# Redesigning a minibinder, trial by trial

The target is a DUF3592 domain-containing protein from Burkholderiales.

Target sequence: MCLTVGASLVPLFVKPATTPCAYFSTPVRFIRIDSVPVESRRKTYRFPVVEYSYTVSGKQYTSKRMFCRDSNTVSVDWSKVERFFDDARGGTVVVAWVRPSSPESACISPDIEFSYSVMSNTSTQCRAN

Starting binder: QFNLEAILKLLDDDGDGDNYSKENSLQGLAIALKHAQKRVKKLEKKEQSDDVKEDIKFYKKLINVIKFYIEAFPGGEAVAAALSLQ

Predicted starting complex, target first:
Amino acid sequence: MCLTVGASLVPLFVKPATTPCAYFSTPVRFIRIDSVPVESRRKTYRFPVVEYSYTVSGKQYTSKRMFCRDSNTVSVDWSKVERFFDDARGGTVVVAWVRPSSPESACISPDIEFSYSVMSNTSTQCRAN
Amino acid sequence: QFNLEAILKLLDDDGDGDNYSKENSLQGLAIALKHAQKRVKKLEKKEQSDDVKEDIKFYKKLINVIKFYIEAFPGGEAVAAALSLQ
């Protein structure tokens, strides 16, 4: 049987100083959640907008960012966006993802297809990418 | 699909964007903002029929949405402000 008692601390002490964590999660407080219609005589478009606050190392920040990727072709299922809006308005604690090097620029969805994570406990999460 | 793509296609005459705009949402949004502002300026010089007024209203609403999305980026408030001066 492999023993893990003493060995569990040794891997922690020998772990490289550089962490693979590209992002950490933080709970947000929503300032604005809206679906803005822009109508013409031939077309109607709706545009999701969010604004939220969060805290990093004791300092408060705000962000309007929904997607972590910088892409013009980000796709989203509106049923998922509407569920996100309902959860956020209903007081579900949604998390944003924060790069340690750019704490002012949090984002909600790390994926191309819109997604969001909720905080079910007090654990901060880490993403390698 | 997602309305952000619709912004770019709506403003692009041939229905495709700059290849770099696929990899840089701020750049694509800035181009879209300049196009929408230019269209408003052209429409404001026309005789103000009901159709022209409605088109101006549409593009002004779209401009506000584009500015909001630009402001989501680091330094985006300055970019949006600079582009509004033309």

Every structure and binding verdict here comes from a computed prediction of the interface, not from a measurement.

## Trial 1

The starting binder, our first template, receives K to R at position 22, F to M at 58, Y to I at 69 and A to E at 72. On the target, these positions originally meet D70 (faintly), V38–S40, F47/P48 and K64/R65, respectively. Before we order this variant, does it hurt binding?

Prediction: Yes, binding suffers badly. No reliable pose emerges, so the loss cannot be traced to one mutation.

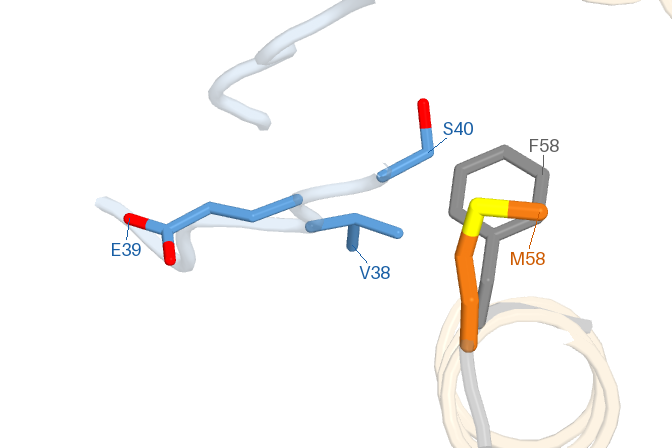
F to M at position 58, overlaid on the earlier pose, with the old side chain gray, the new orange and target V38, E39 and S40 blue. Throughout, dashed lines are the polar contacts of just the one model drawn; the text follows the consensus of the predictions, so the two can differ.

## Trial 2

Next come Q to R at position 1, E to D at 5, E to L at 71 and F to N at 73. Binder E71 forms a salt bridge with target K64, and F73 rests against target D70. Would this variant bind more weakly or more strongly?

Prediction: Probably neither, so the template stays. Both contacts disappear, suggesting that neither is essential.

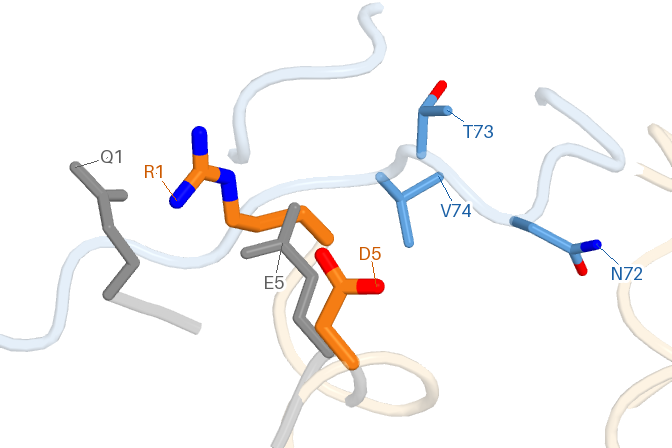
Q to R at position 1 and E to D at 5, near target N72, T73 and V74.

## Trial 3

The mutations are N to D at position 3, E to Q at 5, S to A at 21 and A to Y at 72. Only binder A72 makes substantial contact, with target K64 and R65. Is binding diminished?

Prediction: Yes, greatly. The binder cannot be placed with confidence. Tyrosine may be too bulky for alanine's niche, though the other mutations could contribute.

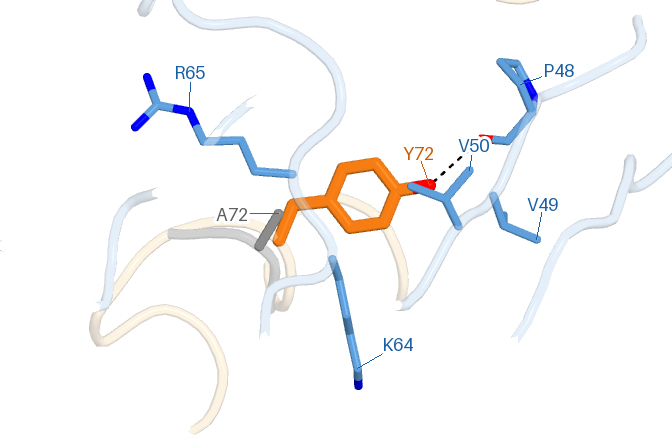
A to Y at position 72, near target V49, K64 and R65.

## Trial 4

Binder F2 nestles among target P48, F67, V74 and V76, while S25 hydrogen-bonds to the target's S71 backbone. Weaker or stronger: F to Y at position 2, L to M at 4, E to D at 5 and S to K at 25?

Prediction: Weaker. The pose shifts, binder Y2 finds no steady contact, and K25 touches target S71 without the hydrogen bond. Vacating the hydrophobic patch plausibly contributes.

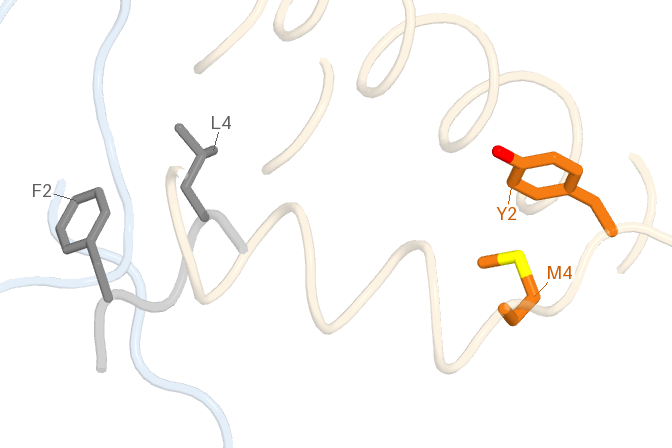
F to Y at position 2 and L to M at 4, with no target residue close enough to draw.

## Trial 5

Binder D51 grazes target R41, and L62 leans on target F47. With D to P at position 51 and L to F at 62, does the binder become less sticky?

Prediction: Yes, less sticky. Both positions keep their partners, but the pose shifts and binder F2 loses target F67. The larger ring or a proline within the third helix may be responsible.

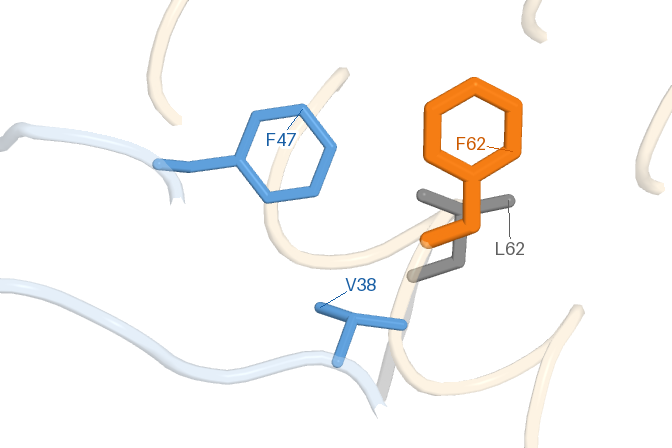
L to F at position 62, near target V38 and F47.

## Trial 6

Binder F68 lies against target V49, V50 and K64, and F73 against target D70. Before they go on the order sheet, do F to H at position 68 and F to E at 73 hurt binding?

Prediction: No, they help, and this becomes the template. Binder H68 still covers target V49 and K64 and adds a hydrogen bond to the target's V50 backbone, which phenylalanine's ring cannot make. That seems the likelier benefit, since binder E73 brings a like charge near target D70.

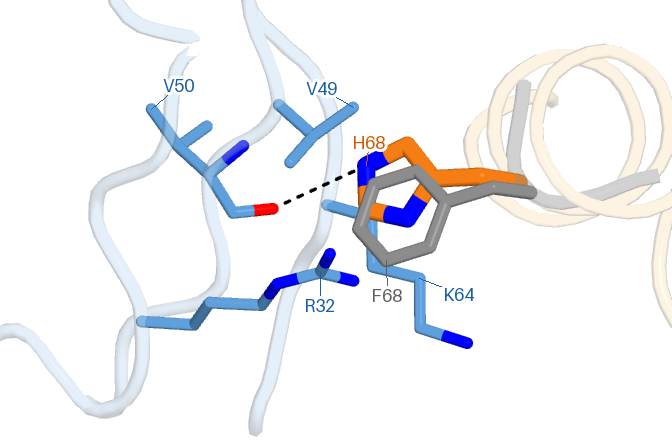
F to H at position 68, near target V49, V50 and K64.

## Trial 7

This variant has K to P at position 22, E to D at 23, Y to S at 69 and P to V at 74. Binder Y69 touches target F47 and V49 and hydrogen-bonds to the P48 backbone, while the binder's K22 backbone bonds to target N72. Would it bind more weakly or more strongly?

Prediction: Much more weakly, most likely, with no dependable pose. Serine is probably too short to replace tyrosine, although the new proline could also distort its loop.

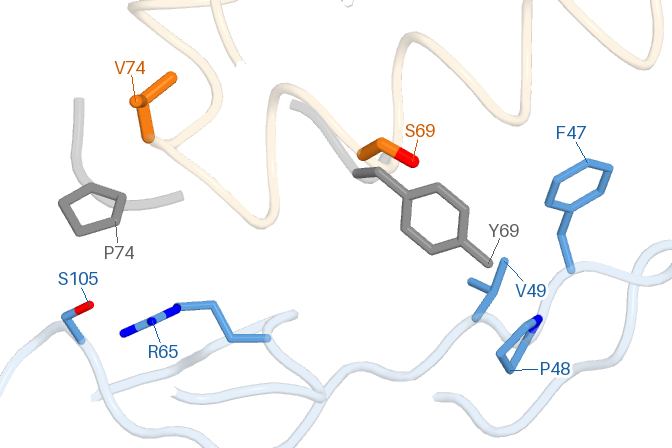
Y to S at position 69 and P to V at 74, near target F47, P48 and R65.

## Trial 8

Binder A6 contacts target Y45 and F47, and V65 contacts target V36 and F47. Is binding diminished by N to D at position 3, A to V at 6, D to S at 14 and V to T at 65?

Prediction: Yes, sharply. Binder D3 now presses on target F47, V6 loses that ring, and T65 loses target V36. A charge and a hydroxyl probably suit this greasy surface poorly.

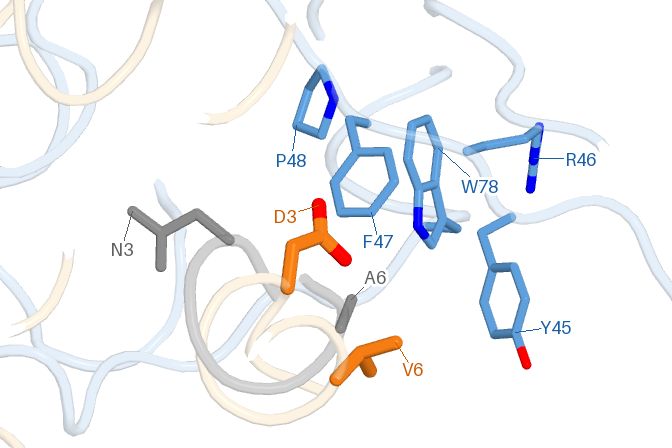
N to D at position 3 and A to V at 6, near target Y45 and F47.

## Trial 9

Binder L4, E23 and S25 skim the target's D70–N72 loop, and L62 touches target V38. Weaker or stronger: L to F at position 4, E to T at 23, S to V at 25 and L to I at 62?

Prediction: Weaker. Binder F4 and V25 sit more snugly on the loop and I62 moves to target F47, but L10 loses that ring. Covering a polar loop with hydrophobic groups may cost more than it returns.

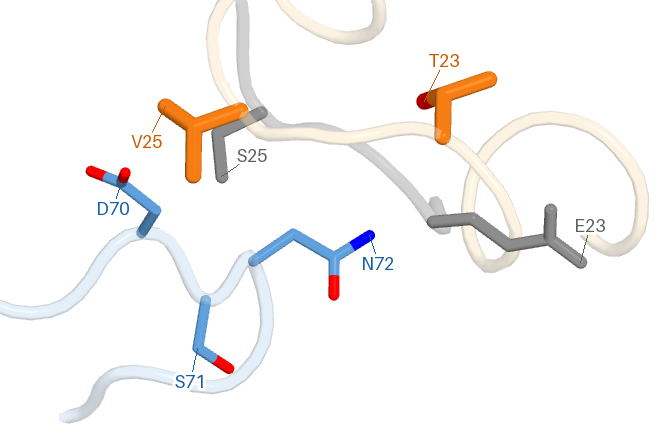
S to V at position 25 and E to T at 23, near target D70, S71 and N72.

## Trial 10

Now take A to R at position 6, D to E at 55, Y to M at 69 and E to I at 71. Binder A6 and Y69 both touch target F47, while D55 and E71 pair with target R41 and K64. Does the binder become less sticky?

Prediction: Yes, far less, and no trustworthy pose remains. One possible cause is that methionine cannot reproduce tyrosine's hydrogen bond to target P48.

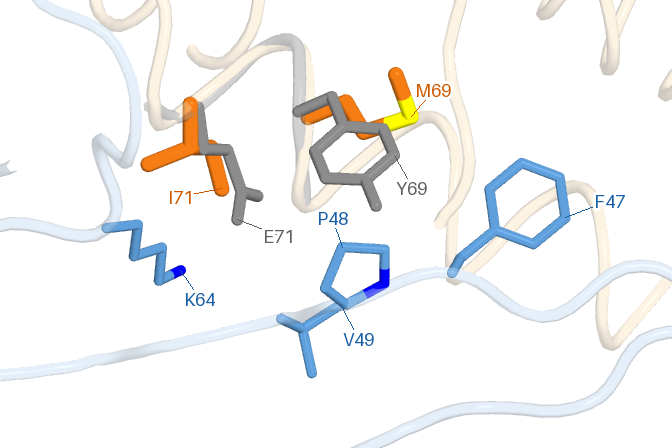
Y to M at position 69 and E to I at 71, overlaid on the earlier pose near target F47, P48 and K64.

## Trial 11

Binder H68 bonds to the target's V50 backbone, and P74 brushes target R65 and S105. Before we order H to K at position 68 and P to L at 74, do they hurt binding?

Prediction: Yes, severely. The binder's placement becomes uncertain. Lysine lacks the ring and may be repelled by target K64, though losing proline could matter too.

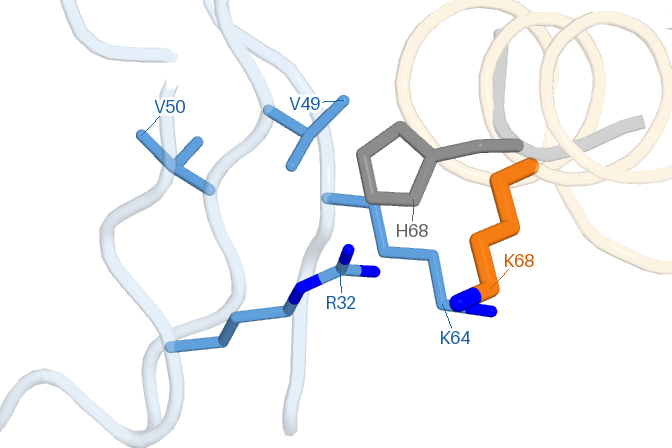
H to K at position 68, overlaid on the earlier pose near target R32, V50 and K64.

## Trial 12

The mutations are D to R at position 14, L to I at 26, H to Q at 68 and A to L at 72. Only the last two positions steadily touch the target, around its V49, V50, K64 and R65. Would binding be weaker or stronger?

Prediction: Far weaker, most likely, without a convincing pose. All three larger replacements for binder A72 have accompanied steep losses, suggesting limited room, though none is tested alone.

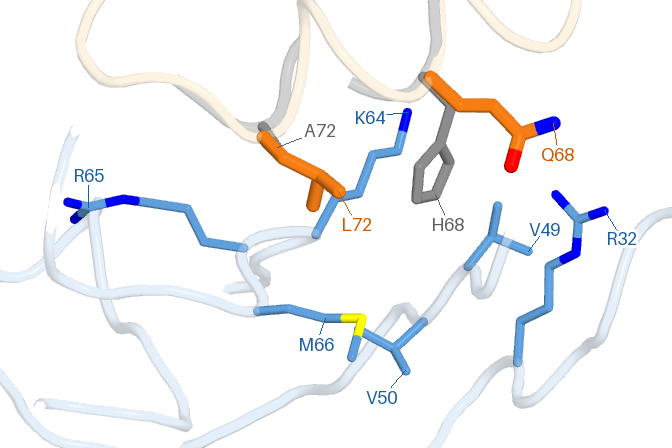
H to Q at position 68 and A to L at 72, overlaid on the earlier pose near target V50, K64 and R65.

## Trial 13

Binder L10 touches target V38, Y45 and F47, D55 pairs with target R41, and F58 covers target V38–S40. Is binding diminished by N to A at position 3, L to E at 10, D to Y at 55 and F to S at 58?

Prediction: No, it is about the same, and the template stays. In a shifted pose, binder E10 hydrogen-bonds to target S40 and Y45, and Y55 lies on target S40 and R41, perhaps offsetting the lost packing.

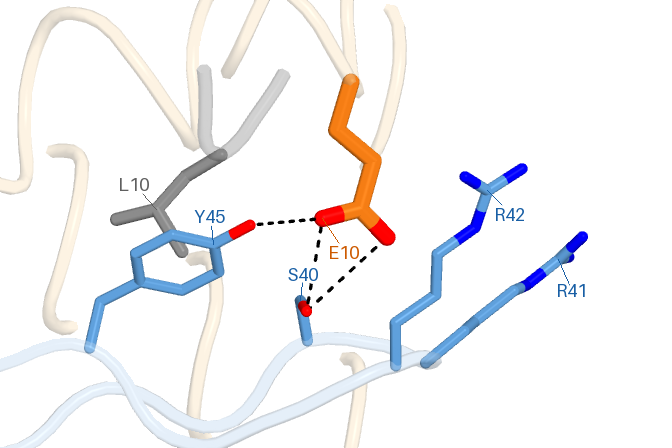
L to E at position 10, near target S40, R42 and Y45.

## Trial 14

Binder F2 fills the patch around target F67, while N3 only grazes target F47. Weaker or stronger: F to Q at position 2 and N to M at 3?

Prediction: Neither, so the template holds. Binder Q2 bonds to the target's N72 backbone, and M3 takes over target P48, F67 and V76. A neighboring hydrophobic residue can apparently do the same job.

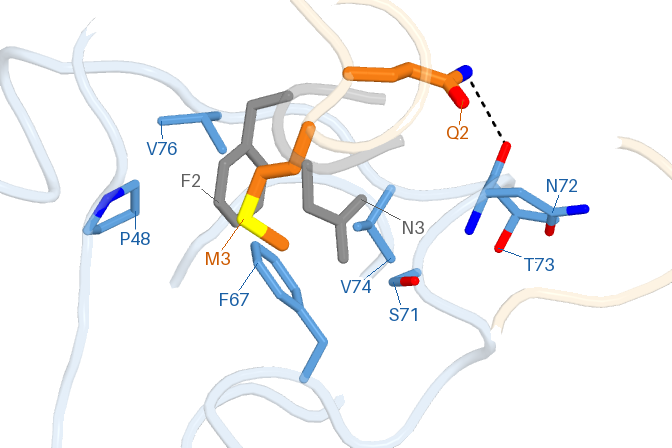
F to Q at position 2 and N to M at 3, near target F67, N72 and V76.

## Trial 15

Binder L10 spans target V38, Y45 and F47, and H68 meets target V49, V50 and K64. With L to A at position 10 and H to Y at 68, does the binder become less sticky?

Prediction: No, about equally sticky, and the template is unchanged. Binder A10 keeps only target Y45, while Y68 reproduces histidine's contacts. Position 68 seems to suit a ring that can hydrogen-bond.

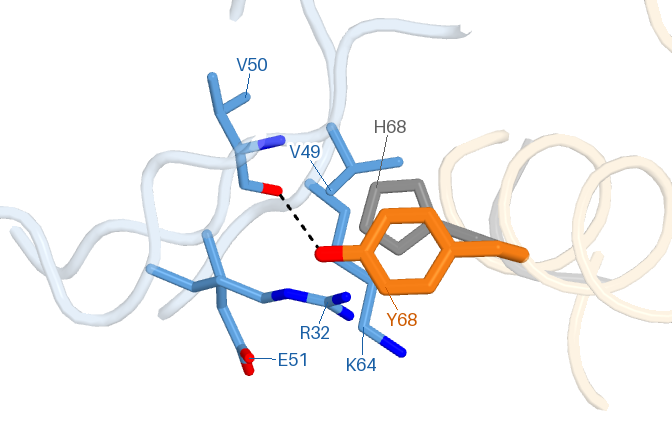
H to Y at position 68, near target V49, V50 and K64.

## Trial 16

Binder L10 and Y69 share target F47, and Y69 also bonds to the target's P48 backbone. Before they are ordered, do L to V at position 10 and Y to R at 69 hurt binding?

Prediction: Yes, binding suffers greatly. Binder V10 keeps only target Y45, and R69 trades tyrosine's contacts for a salt bridge with target D70. Since position 10 tolerates other changes, losing tyrosine is the likelier cause.

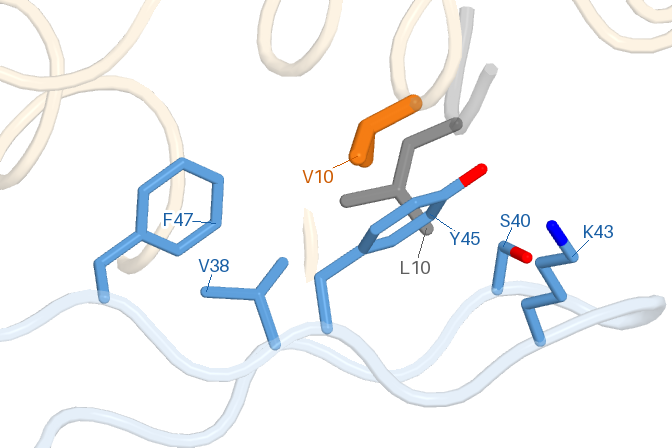
L to V at position 10, near target V38, Y45 and F47.

## Trial 17

Consider Q to G at position 1, F to P at 2, L to A at 10 and S to P at 21. The first three contact target N72, the F67 patch and V38/Y45/F47, respectively, while binder S21 has no steady partner. Would binding be weaker or stronger?

Prediction: Stronger, most likely, making this the template. Binder P2 rests on target F67 and V76, A10 keeps target Y45, and the G1 and P21 backbones bond to target N72. The prolines may steady these segments, but no mutation's effect is isolated.

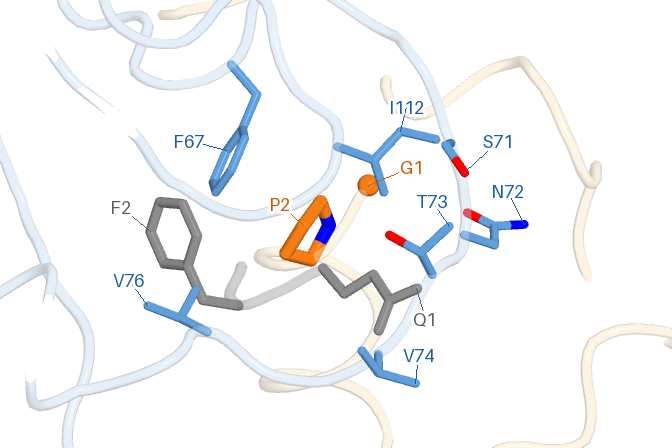
F to P at position 2 and Q to G at 1, near target F67, N72 and V76.

## Trial 18

The binder's K22 backbone bonds to target N72, and D55 pairs with target R41. Is binding diminished by K to A at position 22 and D to E at 55?

Prediction: No, it is essentially unchanged, and the template stays. Both interactions fade, but binder D13 gains a salt bridge with target K43 and D14 a hydrogen bond to target S40, possibly compensating.

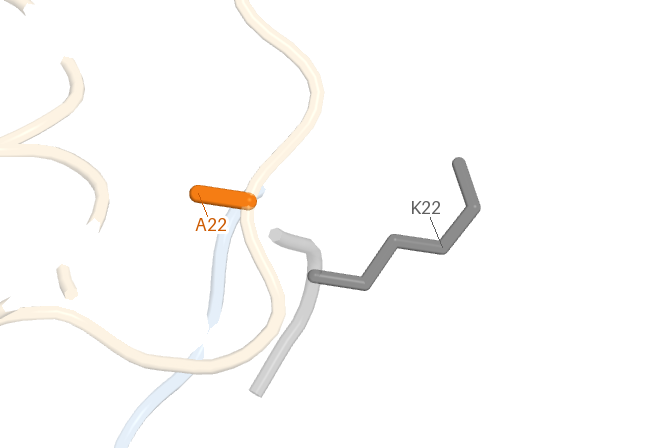
K to A at position 22, with no target residue close enough to draw.

## What the predictions favor

The best design carries the mutations of trials 6 and 17 and is predicted to bind far better than the start.

Final binder: GPNLEAILKALDDDGDGDNYPKENSLQGLAIALKHAQKRVKKLEKKEQSDDVKEDIKFYKKLINVIKHYIEAEPGGEAVAAALSLQ

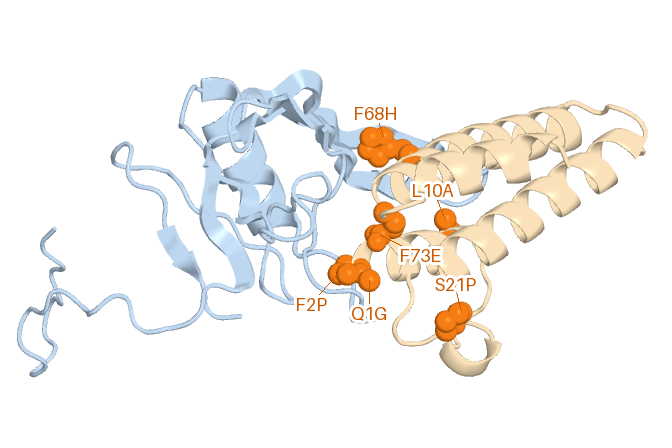
The final complex, with the target pale blue, the binder pale orange and side chains that differ from the start as orange spheres.

The binder's third helix carries much of the modelled interface. The predictions favor tyrosine at 69 and histidine or tyrosine at 68, rings that combine packing with hydrogen bonds to the target backbone at P48 and V50. They also favor a small alanine at 72, with binder L62 and V65 providing hydrophobic cover for target F47.

Elsewhere, they favor a nonpolar residue at binder position 2 or 3 against target F67 and V76, and backbone hydrogen bonds to target N72. Binder positions 10 and 58 and the salt bridges from 55 and 71 look more negotiable.

Because the mutations come in groups, these preferences are inferences. The predictions argue against replacing binder Y69, enlarging A72, losing the ring at 68 or crowding target F47 with polar side chains.